The surface covered by the binder combined an acidic helix, an adjoining hydrophobic patch and strands bearing lysine and arginine side chains. It belonged to a PPC domain-containing protein from Bacillota, and the binder was an antibody Fv. All structures here were modelled, so every binding effect is a prediction rather than a measurement.

Target sequence: MANLYVKKMEGHSGRRLAFRLAYGCDLLEALQGIVEEADVLFGSINFLGAVQKARVGYYLQDEKRFITLDLDEPMEILSGLGNVSLKDGKPFVHAHVTFLDRTGTIRGGHLLPGTIVFAGEVFIEELELPAPPERVDDPVTGLSLWE

Starting Fv: VH: QVQLVQSGAEVKKPGSSVKVSCKASGYTFSSHMMHWVRQAPGQGLEWIGYIWPLYEFIEYNQKFKDKATITADESTNTAYMELSSLRSEDTAVYYCARMQGDDDYWGQGTLVTVSS VL: DIQMTQSPSTLSASVGDRVTITCSASSSLFDVHWYQQKPGKAPKLLIYTTTTLQSGVPARFSGSGSGTEFTLTISSLQPDDFATYYCHQSSSSIWTFGQGTKVEVK

Modelled complex:
Amino acid sequence: MANLYVKKMEGHSGRRLAFRLAYGCDLLEALQGIVEEADVLFGSINFLGAVQKARVGYYLQDEKRFITLDLDEPMEILSGLGNVSLKDGKPFVHAHVTFLDRTGTIRGGHLLPGTIVFAGEVFIEELELPAPPERVDDPVTGLSLWE
Amino acid sequence: QVQLVQSGAEVKKPGSSVKVSCKASGYTFSSHMMHWVRQAPGQGLEWIGYIWPLYEFIEYNQKFKDKATITADESTNTAYMELSSLRSEDTAVYYCARMQGDDDYWGQGTLVTVSS
Amino acid sequence: DIQMTQSPSTLSASVGDRVTITCSASSSLFDVHWYQQKPGKAPKLLIYTTTTLQSGVPARFSGSGSGTEFTLTISSLQPDDFATYYCHQSSSSIWTFGQGTKVEVK
Repeated sequence: MANLYVKKMEGHSGRRLAFRLAYGCDLLEALQGIVEEADVLFGSINFLGAVQKARVGYYLQDEKRFITLDLDEPMEILSGLGNVSLKDGKPFVHAHVTFLDRTGTIRGGHLLPGTIVFAGEVFIEELELPAPPERVDDPVTGLSLWE
Repeated sequence: QVQLVQSGAEVKKPGSSVKVSCKASGYTFSSHMMHWVRQAPGQGLEWIGYIWPLYEFIEYNQKFKDKATITADESTNTAYMELSSLRSEDTAVYYCARMQGDDDYWGQGTLVTVSS
Repeated sequence: DIQMTQSPSTLSASVGDRVTITCSASSSLFDVHWYQQKPGKAPKLLIYTTTTLQSGVPARFSGSGSGTEFTLTISSLQPDDFATYYCHQSSSSIWTFGQGTKVEVK
């Protein structure tokens, strides 16, 4: 039987951090700055709030590349889910978002630069590991994944 | 202290290319977006695009997508912008900058002159 | 692209004058930013997010506006304020500047 996972990690809960995001900031840039300042090496991220506009990616699995979707309108952040892990020895944020637009339609995708915060509330939970993983290129998927 | 130091002025013939460098110091290079902005003589500012090295993300103003190629070398903390198929209209001062939010860090500018 | 149109393009003023520069956007924006540029120098950020003064910028500078209309005001022009001013938006995926307003000595 093939393995159910490629990598198993077990550690202990570290800090629990909470932040209120600055109005008008780029959402991904703000999350990156937070994890770098706090020196978060590995952890989960969740957030909610509202954006002035958004930019998200969709991964074309056949072509192994992202396409970009511009969602140029104010929206609610119904859920933001992500993690922080090391890439090239630095904290790196990977996040997905779901939005509610003014018509009640759900939209979302892979968080990209160009998503501008109206209001945001963020929780980060660290996972303390003896050897935090690094993200490296995975030739099977074309994505940067934990090793 | 954040500092952006650009390569020196260039004089180029039409049809050639030029690669402008921007060496950064005083901050974690890969963790911040680096923008490129140009200003033709006597004209206003035009945004060209940016690179965010850590995320390997590059955005271009559509006007410059076929003209400019933005890259970075994290080992030397240097951003590059290459302009191809130069024409006289590409004569301008080219700036690198950190300009997200309240960031206000600019290189000294690189004059690229395209003439026969 | 969101077009940014400044008015006036050139303004002649004397020290002590109240100077008002407007910036009109082709689509509604939440905020604009204002830059000052002197000949041979890189631009300098004066105001970000419409109303917030950058550190070290004198209180005689102020910003206001919303939607498609934004204003930079210099309450009492000083000799150091003769320069070109640009409004700027970073809300869309393609960033744009106004064409500039040159403030000249009268």

Numbering is sequential along each chain rather than by an antibody scheme. The incumbent, the best design so far, was initially the starting Fv.

## Candidate 1

Scored heavy-chain T28S + light-chain D31E. Predicted verdict: a loss. Heavy-chain T28 in CDR-H1 had hydrogen-bonded to target E36 and rested against K90; serine bonded to K90 instead. In CDR-L1, the longer glutamate lost the aspartate's hydrogen bond to target Y23, suggesting that reach mattered as well as charge.

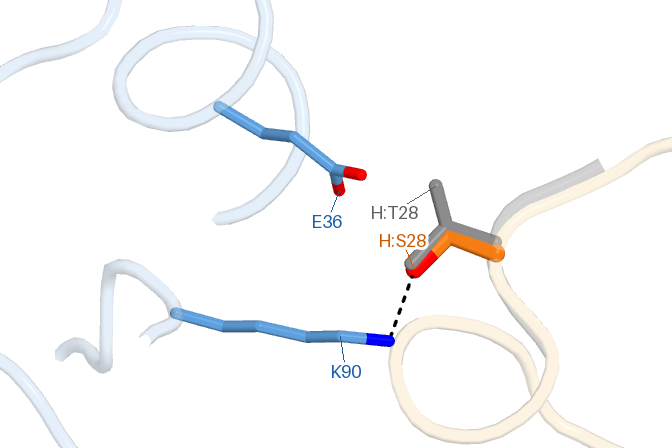
Heavy-chain T28S beside target E36 and K90, with the old side chain gray, the new one orange and target residues blue. Each close-up shows one of several predicted models, with close polar atoms joined by dashes; the description keeps to bonds found in a majority of the models.

## Candidate 2

By the model's reckoning, the heavy-chain Y55K + light-chain D31V variant was a far weaker binder than the incumbent. Heavy-chain Y55 in CDR-H2 had nestled against target L28, Q32 and F92, hydrogen-bonding to Q32 and the V93 backbone. The variant could not be placed reliably, so its contacts were unknown. Lysine plausibly suited that partly hydrophobic site poorly, and valine's side chain could not hydrogen-bond to target Y23.

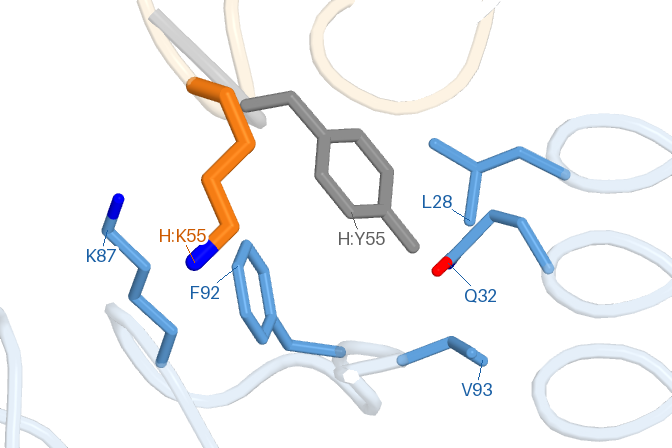
Heavy-chain Y55K, laid onto the incumbent's pose, near target L28, Q32, F92 and V93.

## Candidate 3

Note: heavy-chain W52L + light-chain F30H was expected to weaken the complex. The CDR-H2 tryptophan had spanned target L28, E29, Q32 and P113, whereas leucine reached only P113. Histidine preserved the CDR-L1 packing against target Q52 and P74, making the smaller heavy-chain residue the likelier cause.

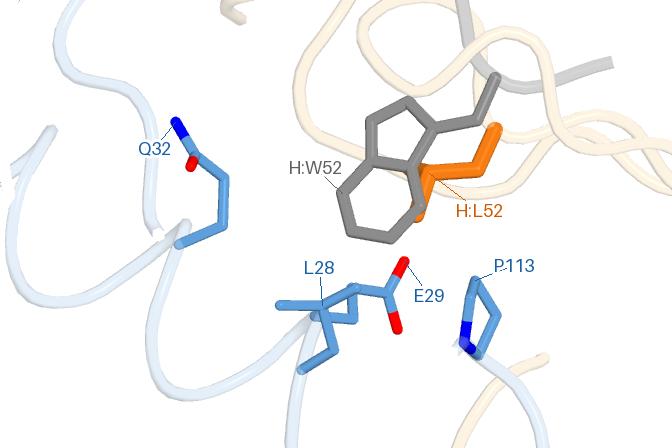
Heavy-chain W52L with target L28, E29, Q32 and P113.

## Candidate 4

Carrying heavy-chain Q100N + light-chain F30Y, the binder was about unchanged in predicted binding, and the incumbent stayed. The shorter CDR-H3 amide still touched target E29 but no longer hydrogen-bonded to it. The light-chain tyrosine kept target Q52 and let go of P74. Neither lost contact appeared essential.

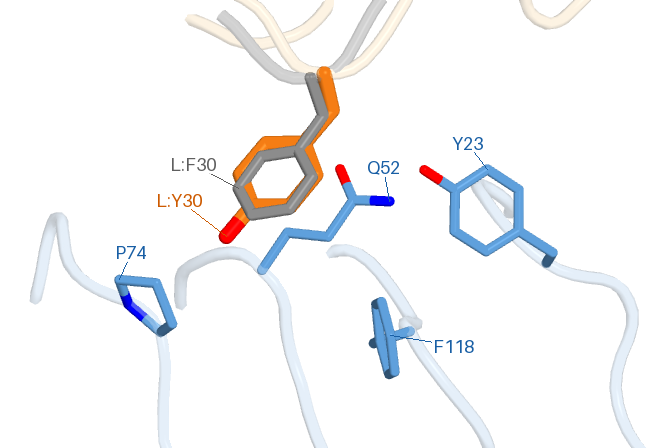
Light-chain F30Y with target Y23, Q52, P74 and F118.

## Candidate 5

Heavy-chain H32R + Q100M produced tighter computed binding than the incumbent. In CDR-H1, a histidine without a lasting contact became an arginine salt-bridged to target E36. In CDR-H3, methionine traded glutamine's contacts with target E29 for packing against D26. A positive charge plausibly suited the acidic helix, although neither edit was tested alone. Both were carried forward.

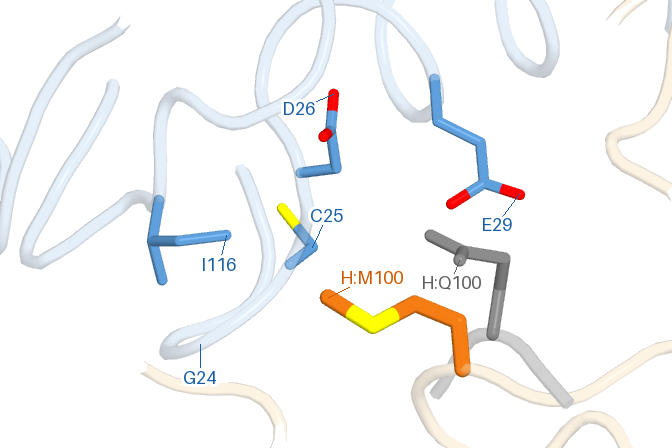
Heavy-chain Q100M with target G24, C25, D26 and E29.

## Candidate 6

Scored heavy-chain S30G + light-chain S91T. Predicted verdict: neutral, so neither was kept. Heavy-chain position 30 only grazed target K90 before and after. The CDR-L3 hydrogen bond to target K53 came from the binder's backbone, which probably explained why it survived the change to threonine.

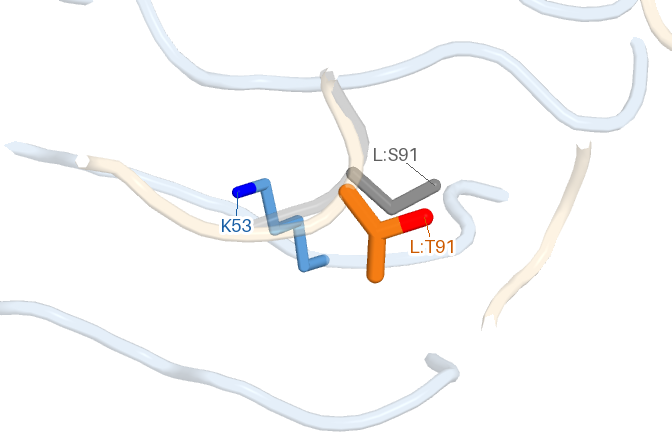
Light-chain S91T beside target K53.

## Candidate 7

The model rated the heavy-chain Y55F + E59M variant a far weaker binder than the incumbent. Phenylalanine retained the packing against target L28, Q32 and F92 but, lacking a hydroxyl, lost the hydrogen bonds to Q32 and the V93 backbone. Methionine replaced a salt bridge to target R55 with simple packing. Nonpolar contact apparently could not substitute for these CDR-H2 polar interactions, though each edit's share remained unknown.

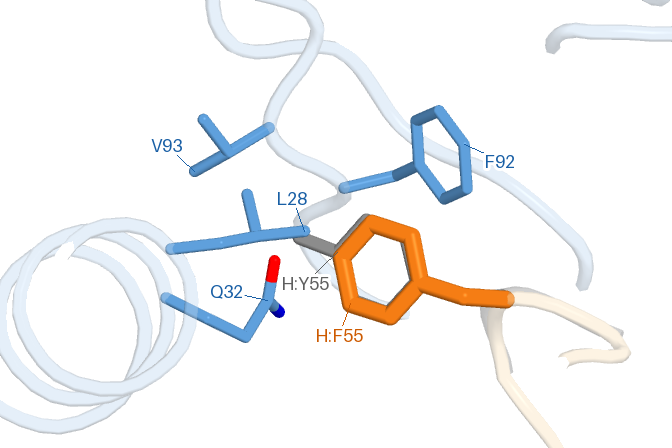
Heavy-chain Y55F with target L28, Q32, F92 and V93.

## Candidate 8

Note: heavy-chain R32E + light-chain S92E was expected to weaken the complex greatly. The charge reversal removed the salt bridge to target E36 and put a carboxylate near E29. Light-chain position 92, which had only brushed target K53, now held an acid near target D72. Repulsion at both sites was a reasonable explanation.

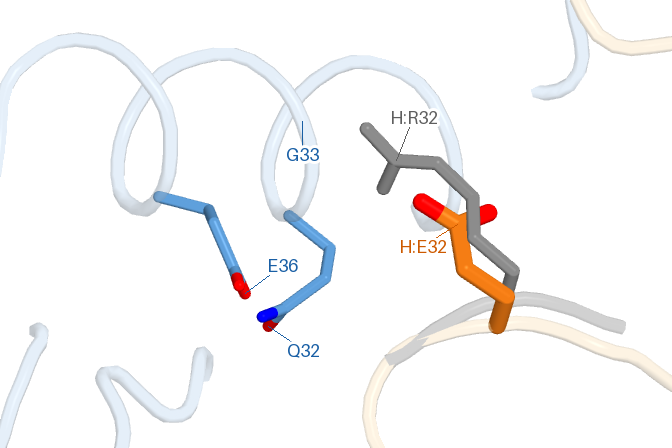
Heavy-chain R32E with target Q32, G33 and E36.

## Candidate 9

With heavy-chain M33Q + light-chain S93T, modelled binding was impaired relative to the incumbent. The CDR-H1 methionine had lain against target E29 and P113, while the more polar glutamine scarcely reached D26 and P113. In CDR-L3, threonine replaced a faint contact with target K53 with a hydrogen bond to D70, apparently too little to offset the lost packing.

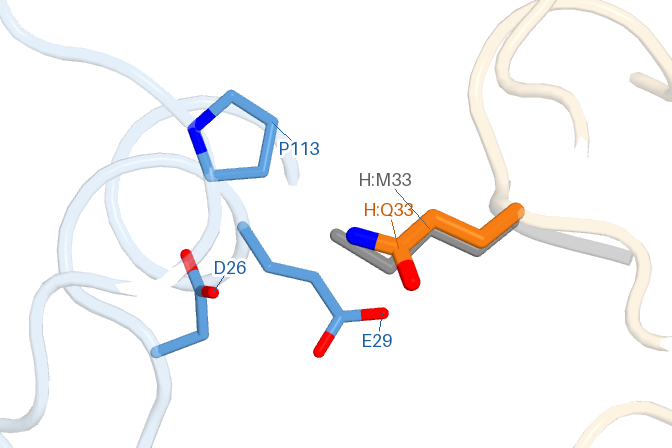
Heavy-chain M33Q with target D26, E29 and P113.

## Candidate 10

Heavy-chain Y50M + Y55L gave looser predicted binding than the incumbent. Heavy-chain position 50 lost only a glancing contact with target P113. Leucine at heavy-chain 55 kept target F92 but gave up the packing against L28 and Q32 and the tyrosine's hydrogen bonds, probably the greater cost.

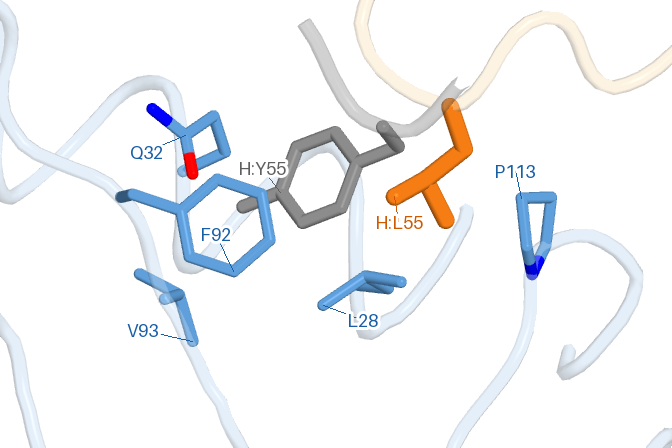
Heavy-chain Y55L with target L28, Q32, F92 and V93.

## Candidate 11

Scored heavy-chain W52F + F57Y. Predicted verdict: a gain, and both edits entered the incumbent. Phenylalanine covered target L28, E29, Q32 and P113 as tryptophan had. Tyrosine kept the packing against target L112 and P113 and added a hydrogen bond and packing with R55. Nearby, heavy-chain L54 and E56 lost their contacts with target K87. The new hydroxyl offered a plausible benefit, but the edits were not separated.

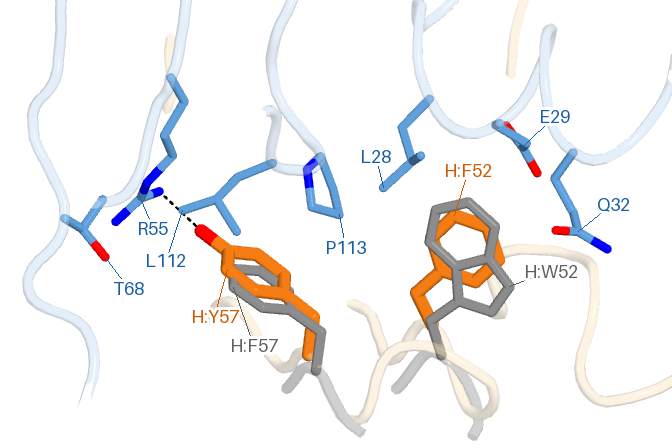
Heavy-chain W52F + F57Y with target L28, E29, Q32, R55, L112 and P113.

## Candidate 12

By the model's reckoning, the heavy-chain G101L + light-chain S93T variant was a stronger binder than the incumbent. Where the CDR-H3 glycine had made no stable contact, leucine lay against the target loop at G24 and C25, and neighbouring heavy-chain M100 settled against target C25 and D26. The light-chain threonine, like the serine before it, only skimmed the target this time. The contacts therefore pointed to the leucine without isolating it. Both edits were carried forward.

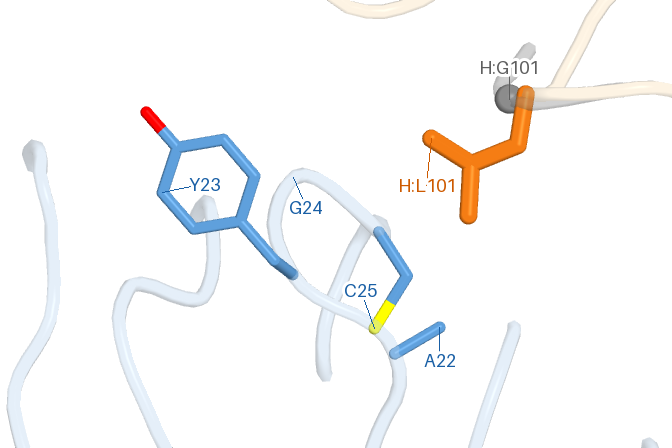
Heavy-chain G101L with target A22, Y23, G24 and C25.

## Candidate 13

Note: heavy-chain M33Y + F52P was expected to weaken the complex severely. Tyrosine kept methionine's packing and added hydrogen bonds to target D26 and the E29 backbone. Proline, however, retained only target P113, abandoning L28, E29 and Q32. Losing the aromatic cover of the helix probably outweighed the added bonds.

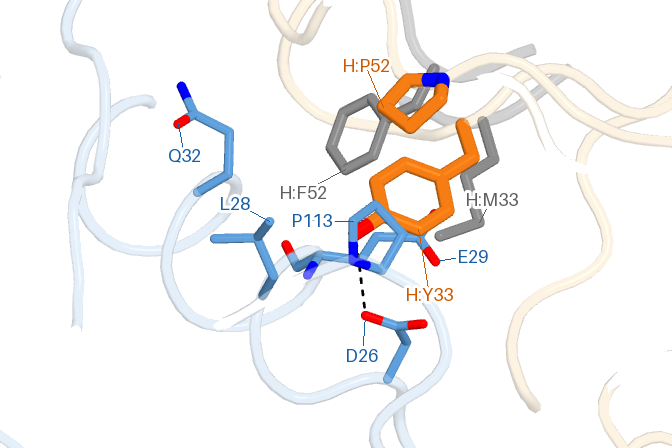
Heavy-chain M33Y + F52P with target D26, L28, E29, Q32 and P113.

## Candidate 14

Carrying heavy-chain F52H + light-chain F30E, the binder was greatly impaired in predicted binding. No dependable model of the complex emerged, so new contacts could not explain the result. Both edits replaced a phenyl ring with something more polar, one facing the target helix and P113, the other facing target Q52 and P74.

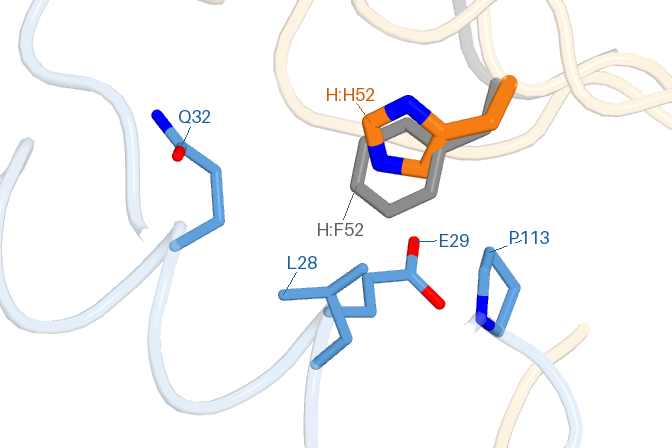
Heavy-chain F52H, laid onto the incumbent's pose, near target L28, E29, Q32 and P113.

## Candidate 15

Heavy-chain R32Y + F52Q produced much looser computed binding than the incumbent. The arginine, by now modelled against target E29, gave way to a tyrosine that hardly met the helix. Glutamine at heavy-chain 52 held only target P113, as leucine and proline had, again suggesting that this position needed a hydrophobic aromatic ring.

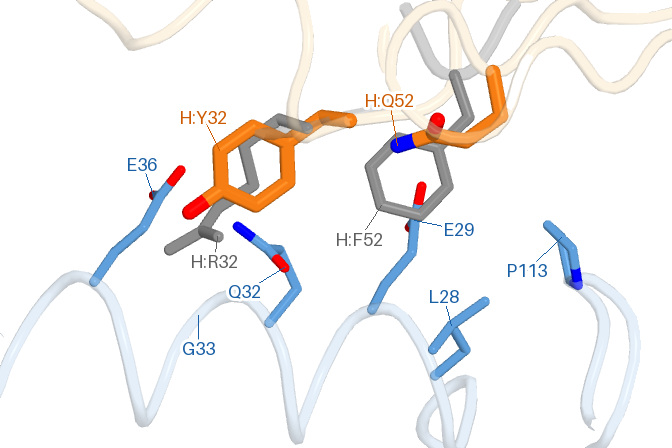
Heavy-chain R32Y + F52Q with target L28, E29, Q32, E36 and P113.

## Candidate 16

Scored heavy-chain T28N + L54Y. Predicted verdict: a loss. Asparagine kept the hydrogen bond to target E36 but lost threonine's packing against E36 and K90. The CDR-H2 tyrosine kept leucine's contacts with target Q32 and F92, reached K90 and P91, and hydrogen-bonded to the backbone of K87, K90 and P91. Meanwhile, heavy-chain S30 and S31 lost contact with target K90 and Q32, respectively. Disturbance of CDR-H1 may have outweighed the additions, but the contacts did not clearly explain the result.

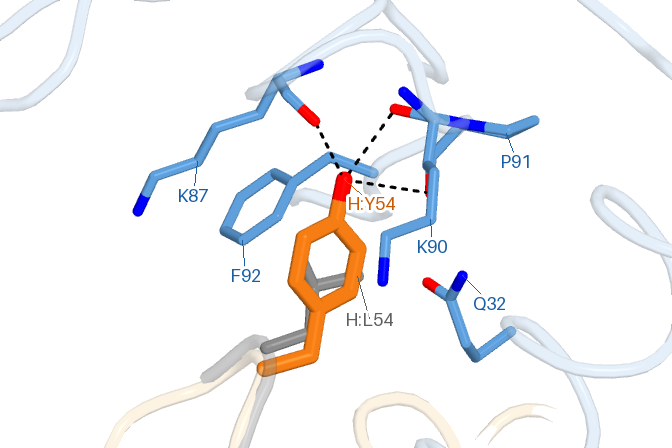
Heavy-chain L54Y with target Q32, K87, K90, P91 and F92.

## The resulting design

Candidate 12 was the overall best, carrying heavy-chain H32R + W52F + F57Y + Q100M + G101L and light-chain S93T. It was predicted to bind far better than the starting Fv, with a confidently modelled interface.

Final Fv: VH: QVQLVQSGAEVKKPGSSVKVSCKASGYTFSSRMMHWVRQAPGQGLEWIGYIFPLYEYIEYNQKFKDKATITADESTNTAYMELSSLRSEDTAVYYCARMMLDDDYWGQGTLVTVSS VL: DIQMTQSPSTLSASVGDRVTITCSASSSLFDVHWYQQKPGKAPKLLIYTTTTLQSGVPARFSGSGSGTEFTLTISSLQPDDFATYYCHQSSSTIWTFGQGTKVEVK

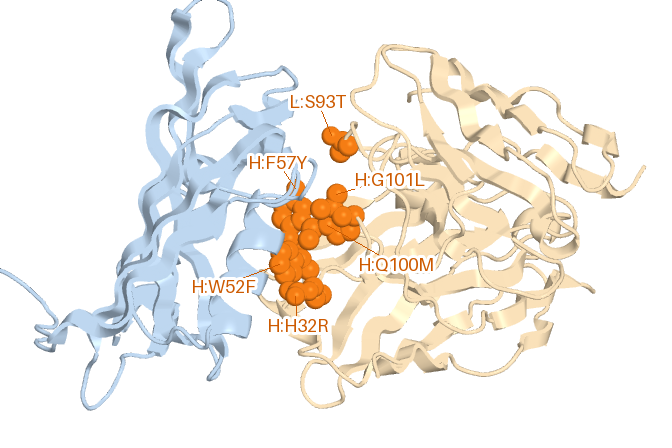
The final complex, with the target pale blue, the binder pale orange and side chains that differ from the start as orange spheres.

## What the predictions favored

The predictions favored an aromatic CDR-H2 at the centre of the interface. This meant phenylalanine or tryptophan at heavy-chain 52 to bridge the target helix and P113, and tyrosine at heavy-chain 55 to cover target L28 and F92 while bonding to Q32 and V93. Heavy-chain Y57 and E59 supplied a hydroxyl and an acid for target R55.

Around that core, the favored design placed arginine at heavy-chain 32 beside the acidic helix, methionine at heavy-chain 33 against target P113, and hydrophobic side chains at heavy-chain 100 and 101 over target G24 to D26. Light-chain F30 packed against target Q52 and P74, and light-chain D31 hydrogen-bonded to target Y23.

Because the edits came in pairs, these preferences remained inferences. The predictions argued against acids near target E29 or D72, nonaromatic or polar replacements at heavy-chain 52, replacing heavy-chain Y55, and adding hydrogen bonds at the expense of established packing.